Mutating an antibody Fv against a bacterial DUF11 domain-containing protein

The target was a bacterial DUF11 domain-containing protein, possibly a single domain of it. Its site combined a strand surface bearing R45, D63 and Y88, a loop from T14 to L16, and a largely looped stretch from V50 to Y59.

Target sequence: MASGKLGTADLVATTLTTIYTVPALKVASYSISVCNRTNASIALRLAESVDATPGLSEYIEYDMSIPANGVLERTGRVLDAGKLIVAYASATGISININGYEE

Starting Fv: VH: QVQLVQSGAEVKKPGSSVKVSCKASGGTFSLYFYSWVRQAPGQGLEWMGGIDTSWGTANYAQKFQGRVTITADESSAYMELSSLRSEDTAVYYCATSDEGKSHFAFFYWGQGTLVTVSS VL: DIQMTQSPSTLSASVGDRVTITCRASQNLYGALAWYQQKPGKAPNLLIYKASRLHTGVPSRFSGSGSGTEFTLTISSLQPDDLATYYCQQVGSGYTFGQGTKVEVK

Predicted complex (target, then binder):
Amino acid sequence: MASGKLGTADLVATTLTTIYTVPALKVASYSISVCNRTNASIALRLAESVDATPGLSEYIEYDMSIPANGVLERTGRVLDAGKLIVAYASATGISININGYEE
Amino acid sequence: QVQLVQSGAEVKKPGSSVKVSCKASGGTFSLYFYSWVRQAPGQGLEWMGGIDTSWGTANYAQKFQGRVTITADESSAYMELSSLRSEDTAVYYCATSDEGKSHFAFFYWGQGTLVTVSS
Amino acid sequence: DIQMTQSPSTLSASVGDRVTITCRASQNLYGALAWYQQKPGKAPNLLIYKASRLHTGVPSRFSGSGSGTEFTLTISSLQPDDLATYYCQQVGSGYTFGQGTKVEVK
Repeated sequence: MASGKLGTADLVATTLTTIYTVPALKVASYSISVCNRTNASIALRLAESVDATPGLSEYIEYDMSIPANGVLERTGRVLDAGKLIVAYASATGISININGYEE
Repeated sequence: QVQLVQSGAEVKKPGSSVKVSCKASGGTFSLYFYSWVRQAPGQGLEWMGGIDTSWGTANYAQKFQGRVTITADESSAYMELSSLRSEDTAVYYCATSDEGKSHFAFFYWGQGTLVTVSS
Repeated sequence: DIQMTQSPSTLSASVGDRVTITCRASQNLYGALAWYQQKPGKAPNLLIYKASRLHTGVPSRFSGSGSGTEFTLTISSLQPDDLATYYCQQVGSGYTFGQGTKVEVK
């Protein structure tokens, strides 16, 4: 059972980015922490998806505005084996961290 | 269906710049990611960069960073390549994602614009 | 950047043959792969997206398969109209194309 830091990324503007993939035969319980390191607002998409190109129904945030130097926290998330957390931002400067455990 | 019509062929001298346009019709422009892809004679396809029209922000291939600028207005995307060299002679294509940007494959392609760089 | 390697570079086959083109990525694509057909003098056309999904209007003799770092495009029964160059493309981190595979009909 893994626990702690499951994934991390520094997003590049307008680029789909897989942050974390749940390992085979595991279930992950996790939180997503988002930080806007810039002094301008940045739009963010977050998806819990079956592959690296999420369908519209797989987004949990879609062009959500993260204020300058702002944060977003999503907690209590659970994903099954092989599923992905995918992000996409309007600008560079977003940090994403996934913390939790795998069983 | 989205249709993409590009500006006409250009002949340029080394050291100059070229700006190619790509006009979209038949869809909602703001729902697409627009890319520029070039193809030198007898060569393969090379992604140069793209722009998300929701935000007007662009992403560039490392090879072209610093020489390419991609912009958009309400119905068109533009690609400007500066400091042209003979190696930049190619057909330049614009291409788009699926509507809603849920599939980032390039579903629609323009007809291509030949840019010839010669002294 | 994710590097994409196609094989073979060129192949020659007869009408009715099964043709397989392979594309290998430098890292896991998680299914974010597309295939394109380009006929001489024309813009590319999308065949397959998400590794295995057939684009609307593409003949059913075309299929895609694979996962992780290795993907294939299959033409179950080659037709004269399939004379073209085929490209794979990763769309997971950037939009890198393979070098292309030229298919010739004997």

Residues are numbered sequentially along each chain. All structures and binding effects described here were computed, and none was measured. Each step was compared with the baseline, the best design up to that point.

Step 1 combined heavy F33->Y, heavy D52->S and light S93->W. Heavy D52 had formed a salt bridge with target R45 and a hydrogen bond with Y88, while heavy F33 and light S93 only grazed the target. The variant ranked far worse and could not be placed reliably. Losing the acid beside the arginine was a plausible cause, although either larger aromatic may have contributed.

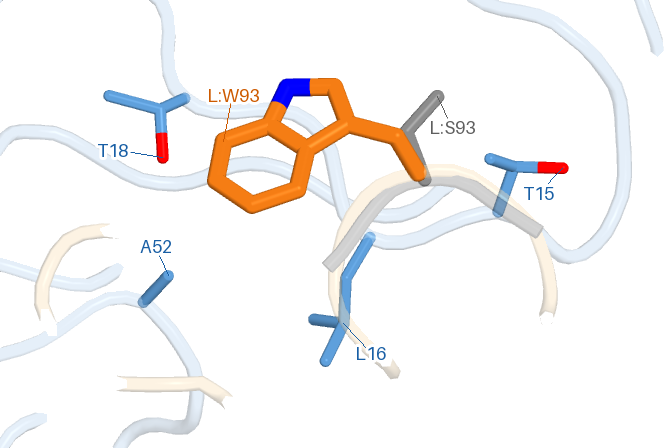
Light S93->W overlaid on the earlier pose near target T15, L16, T18 and A52, with the old side chain gray, the new one orange and target residues blue. These views use one predicted model apiece and draw its polar contacts as dashes; a bond that most other predictions lack is treated as absent in the text.

In step 2, light A32->G removed a methyl group that brushed target A52 and T53. The mutation was predicted to be harmless but no improvement, and was not kept. Glycine made the same faint contacts, suggesting that the methyl mattered little; heavy W55 and T57 also gained hydrogen bonds to target T14.

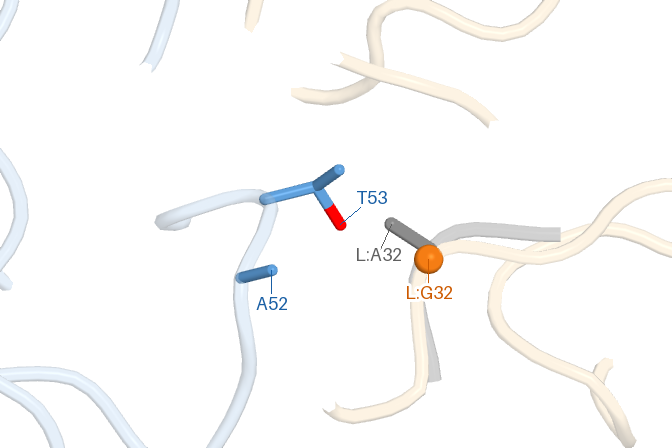
Light A32->G beside target A52 and T53.

Step 3, heavy D52->E, lengthened the acid that paired with target R45 and both packed against and hydrogen-bonded to Y88. The modelled interface improved, and this became the baseline. Glutamate preserved those interactions, while heavy S54 gained a hydrogen bond to target R45 and heavy W55 one to D63. Heavy T57 lost its bond to the target S90 backbone. The extra methylene probably let CDR-H2 settle more favorably without giving up the charge pair.

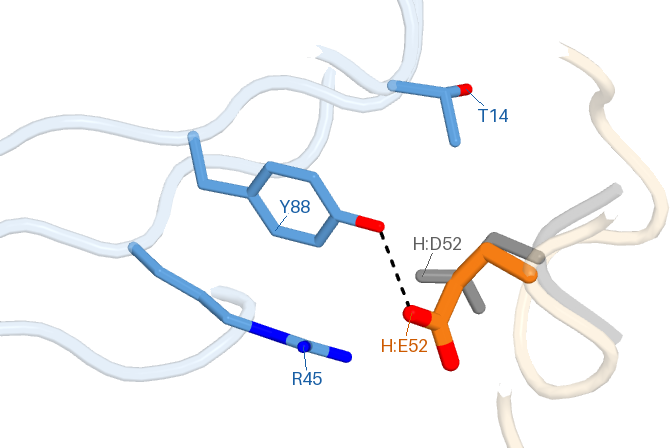
Heavy D52->E with target T14, R45 and Y88.

Heavy N59->H, G100->S and K101->L made up step 4. The asparagine had rested against target T14 and hydrogen-bonded to T15, whereas the glycine and lysine lay at the fringes of target L56 and Y62, respectively. This design ranked far worse, with no dependable binding arrangement. Histidine may have fitted the threonines poorly, or replacing glycine may have restricted CDR-H3.

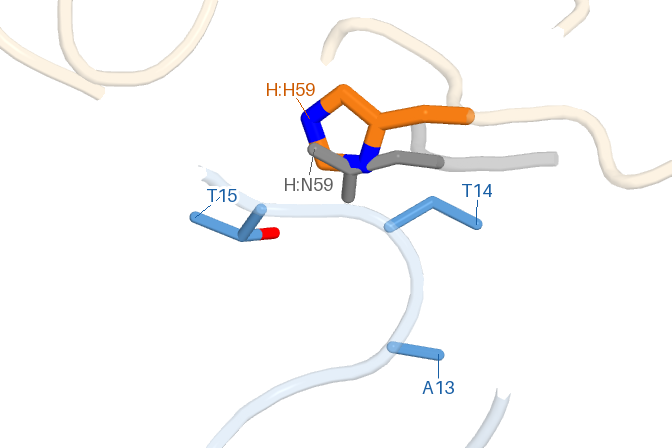
Heavy N59->H near target A13, T14 and T15.

Step 5 altered CDR-H3 through heavy E99->P, H103->A and F104->H. The glutamate had no persistent target contact, the histidine lay against target Y88, and the phenylalanine against T53 and G55. Together the mutations were predicted to be helpful, and all were carried forward. Heavy P99 and A103 formed backbone-to-backbone hydrogen bonds with target L56 and P54, respectively, and packed along that stretch. Heavy H104 now lay against target L16 and Y88, hydrogen-bonding to the tyrosine. Heavy S102 and light V91 also engaged target T53, and light K50 gained a salt bridge to E58. The loop appeared to have reseated, perhaps because proline limited its flexibility and alanine allowed a closer approach, but no single mutation could be credited.

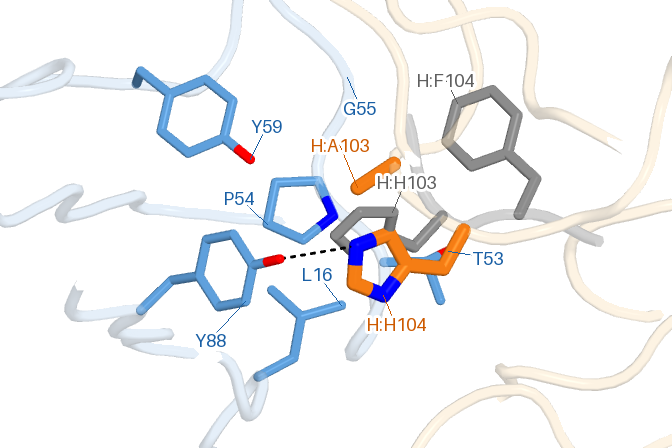
Heavy H103->A and F104->H among target L16, T53, P54, G55, Y59 and Y88.

Step 6 introduced heavy F33->Y, G100->E and A103->Y. The first two positions had only marginal contacts, while the alanine nestled against target T53 and P54. The modelled interface deteriorated. Heavy Y103 reached target R45 with a hydrogen bond, but the P54 backbone bond disappeared, as did the hydrogen bonds from heavy P99, S102 and H104. A large ring at heavy 103 probably displaced the closely fitted loop.

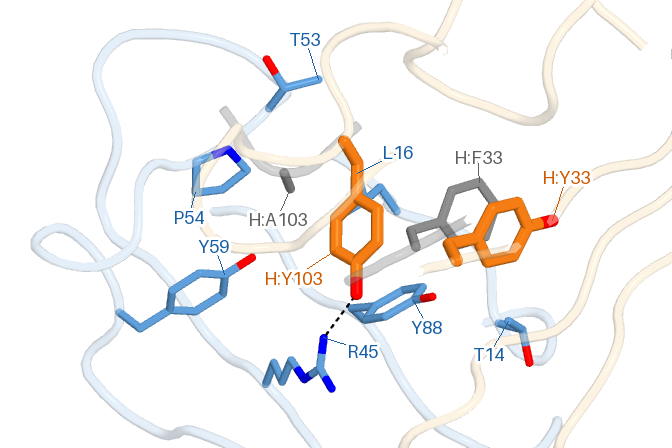
Heavy A103->Y and F33->Y near target T14, L16, R45, T53, P54 and Y88.

In step 7, heavy H104->Y accompanied light G31->H and V91->T. Heavy H104 had contacted target L16 and Y88, light V91 had leaned on T53, and light G31 had skimmed D51. The combination was predicted to be very harmful and yielded no trustworthy pose. Tyrosine may have been too long for the histidine's place, though added bulk at light 31 or polarity at light 91 could also have counted.

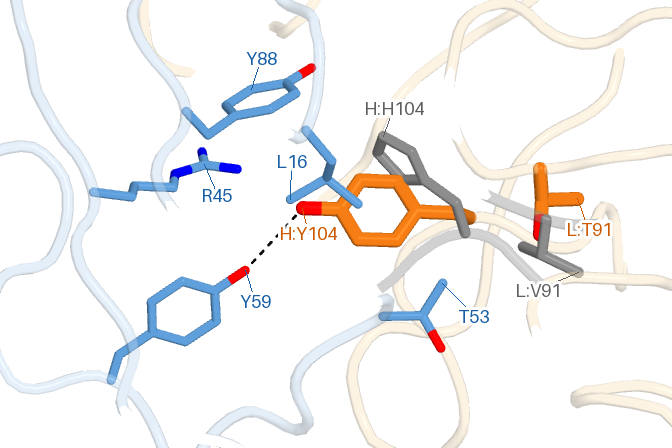
Heavy H104->Y and light V91->T near target L16, R45, T53, Y59 and Y88.

Step 8 joined heavy F33->Y and A58->T, both at positions hardly in contact, with light K50->N. The lysine had formed salt bridges with target D51 and E58 and a hydrogen bond to the T53 backbone. The result ranked far worse, its placement uncertain. A shorter, neutral amide cannot pair with two acids as lysine does, making that mutation the likeliest cause.

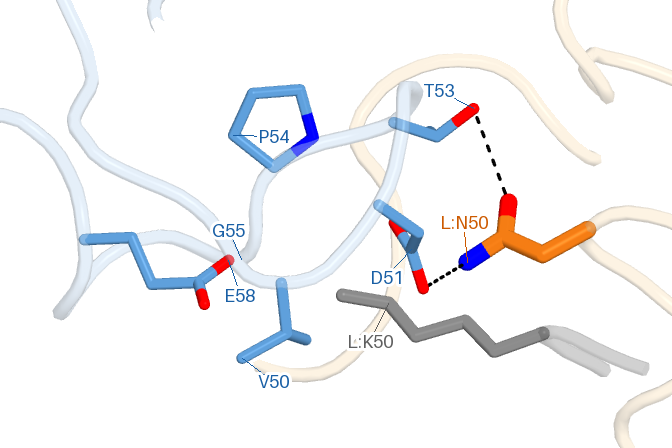
Light K50->N beside target D51, T53 and E58.

Heavy W55->G was the only mutation in step 9. The tryptophan had covered target A43, R45, D63, Y88, A89 and S90, and hydrogen-bonded to D63. Its removal was predicted to be severely harmful, leaving no well-defined complex. The indole, with a broad face and a hydrogen-bond donor, appeared to anchor the Fv on the strand surface.

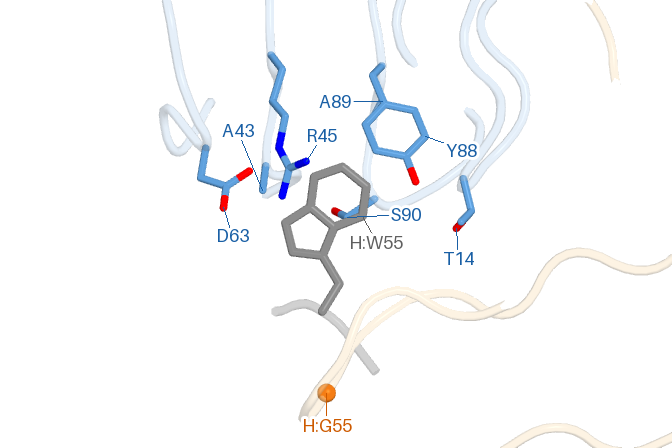
Heavy W55->G overlaid on the earlier pose with target A43, R45, D63, Y88, A89 and S90.

Step 10, heavy A105->T, changed a residue with no consistent target contact. It ranked better and entered the baseline. Threonine merely brushed target T53, so the contacts did not explain the gain.

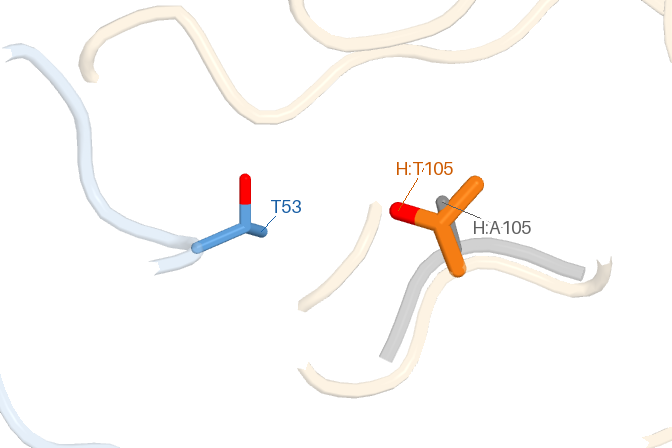
Heavy A105->T beside target T53.

Step 11 comprised heavy E52->K, heavy A58->R and light L29->Y. The glutamate had engaged target R45 and Y88, while the alanine and leucine scarcely reached target T14 and A52, respectively. The design ranked far worse, and no convincing pose emerged. Charge reversal probably turned attraction to target R45 into repulsion, although the two bulkier substitutions were not tested separately.

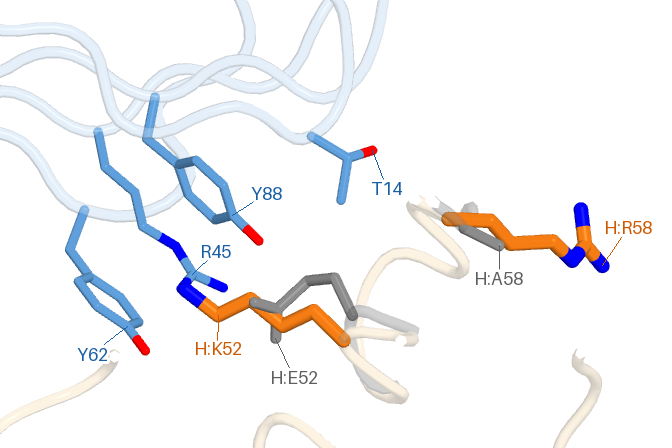
Heavy E52->K and A58->R overlaid on the earlier pose near target T14, R45, Y62 and Y88.

Step 12 brought together heavy G100->E, heavy F106->M and light Y30->L. The glycine had grazed target G55 and L56, the phenylalanine had no lasting contact, and the tyrosine had packed against target L84 while its backbone bonded to A52. The modelled interface improved, and all three were retained. Heavy E100 packed against target L56, and light L30 added target T18 to the tyrosine's contacts; heavy M106 made no stable contact. Better nonpolar packing may have been responsible. Heavy G100->E had also appeared in step 6, which suggested that its partners there caused that decline.

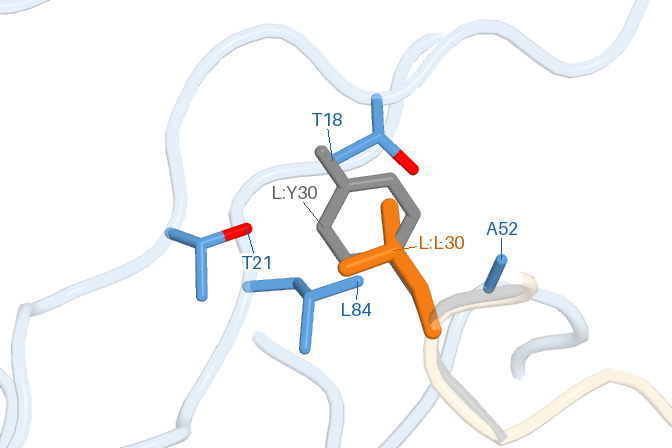
Light Y30->L among target T18, T21, A52 and L84.

Heavy K101->F, heavy H104->F and light K50->T followed in step 13. Heavy K101 had been peripheral, heavy H104 had hydrogen-bonded to target Y88, and light K50 had bridged target D51 and E58. This set was predicted to be strongly harmful. Heavy F104 kept the packing against target L16 and Y88 but lacked the hydrogen bond, and light T50 bonded to target D51 but formed neither salt bridge. Heavy W55 also lost its bond to target D63. Packing alone apparently could not replace these polar interactions.

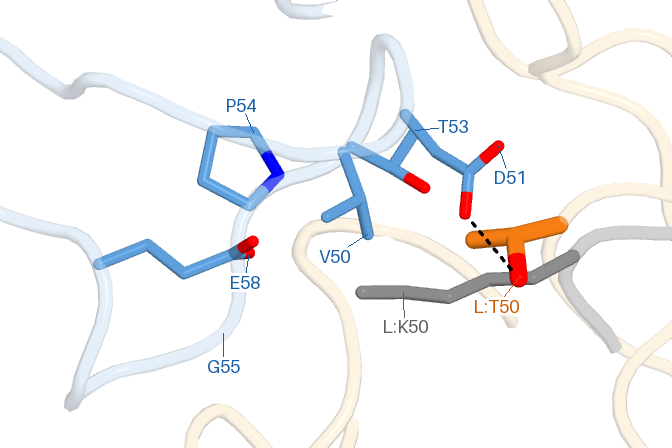
Light K50->T near target D51, T53 and E58.

Step 14 tested light G31->H alone, at a glycine that lightly touched target D51. It ranked worse. Histidine packed against that aspartate, but light L30 lost its contact with target T18 and its backbone bond to A52, and light K50 lost its salt bridge to E58. The added side chain seemed to push its neighbors out of position.

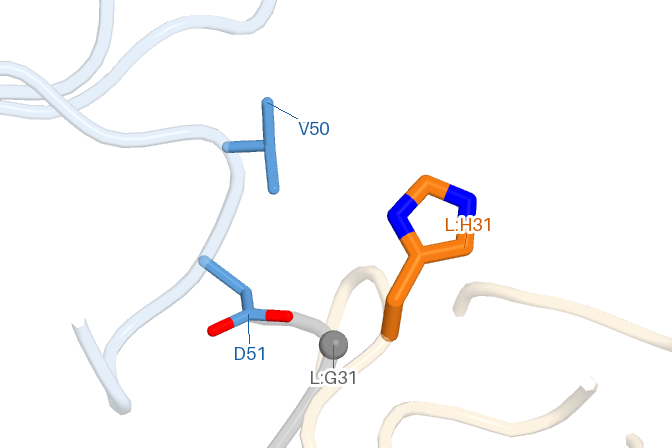
Light G31->H beside target V50 and D51.

In step 15, heavy T57->W was combined with light L30->V and G31->N. The threonine had hydrogen-bonded to target T14, the leucine had contacted T18, L84 and the A52 backbone, and the glycine had bordered D51. The modelled interface deteriorated sharply. Heavy W57 rested on target A13 without the hydrogen bond, light V30 retained only L84, and light N31 gained nothing. Heavy P99 also stopped packing against target L56. These scattered losses probably added up.

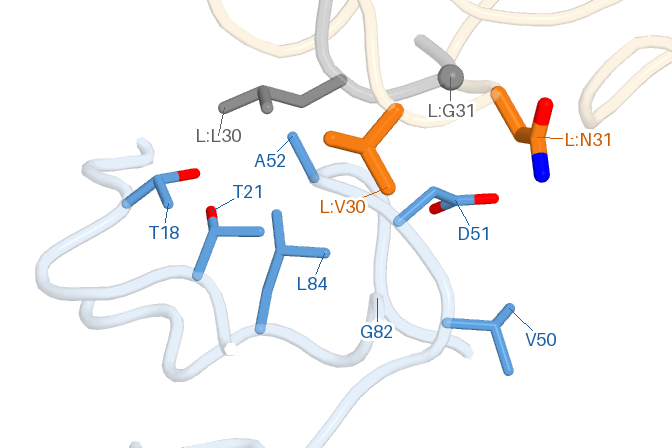
Light L30->V and G31->N near target T18, D51, A52 and L84.

Step 16 applied heavy W55->T, heavy A103->S and light G31->R. The tryptophan had spanned the strand surface, and the glycine had sat near target D51. The alanine had packed against target L16, T53 and P54, forming backbone bonds with the latter two. The variant ranked far worse and lacked a credible pose. Given step 9, losing the indole was probably sufficient, so little could be concluded about the serine or arginine.

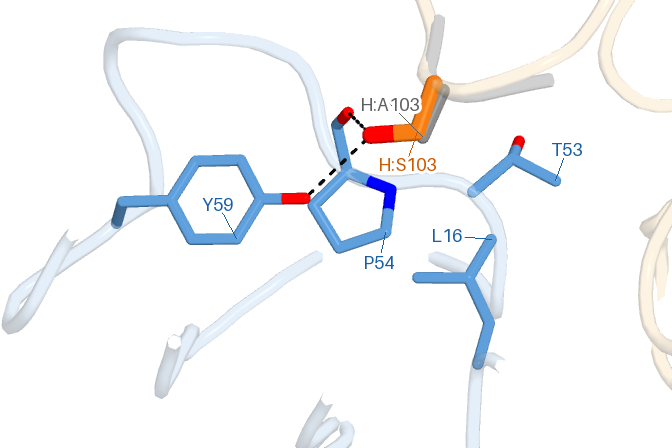
Heavy A103->S near target L16, T53, P54 and Y59.

Step 17 combined heavy A103->L with light G31->E and K50->L. The alanine had fitted closely against target L16, T53 and P54, the glycine had adjoined D51, and the lysine had paired with D51 and E58. A large decline was predicted, with the binding position unresolved. Removing a positive charge and adding a negative one beside target acids was presumably unfavorable, and leucine may have crowded CDR-H3.

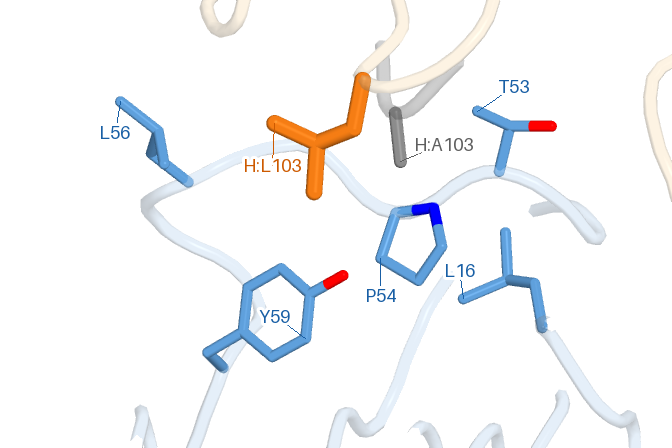
Heavy A103->L near target L16, T53, P54, L56 and Y59.

The best design was that of step 12, carrying heavy D52->E, E99->P, G100->E, H103->A, F104->H, A105->T and F106->M, with light Y30->L. It ranked far better than the start, and its interface was predicted with confidence.

Final Fv: VH: QVQLVQSGAEVKKPGSSVKVSCKASGGTFSLYFYSWVRQAPGQGLEWMGGIETSWGTANYAQKFQGRVTITADESSAYMELSSLRSEDTAVYYCATSDPEKSAHTMFYWGQGTLVTVSS VL: DIQMTQSPSTLSASVGDRVTITCRASQNLLGALAWYQQKPGKAPNLLIYKASRLHTGVPSRFSGSGSGTEFTLTISSLQPDDLATYYCQQVGSGYTFGQGTKVEVK

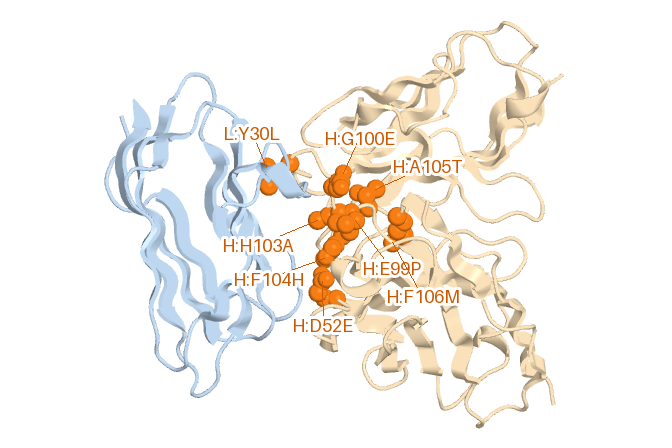
The final complex, with the target pale blue, the binder pale orange and side chains that differ from the start as orange spheres.

On the strand surface, the predictions favored tryptophan at heavy 55 and an acid, preferably glutamate, at heavy 52 facing target R45 and Y88. Compact polar residues at heavy 57 and 59 complemented target T14 and T15. In CDR-H3, they favored proline at heavy 99, alanine at 103 and histidine at 104 as a set, bonding to the target backbone from T53 to L56 and to Y88, with threonine at heavy 105. The light chain was best served by lysine at 50 for target D51 and E58, leucine at 30 against T18 and L84, and glycine at 31.

The predictions argued against shrinking heavy W55 or adding bulk at light 31. On evidence from combined mutations only, they also disfavored removing the charges at heavy 52 and light 50, placing large side chains at heavy 103, and replacing heavy H104 with a larger aromatic.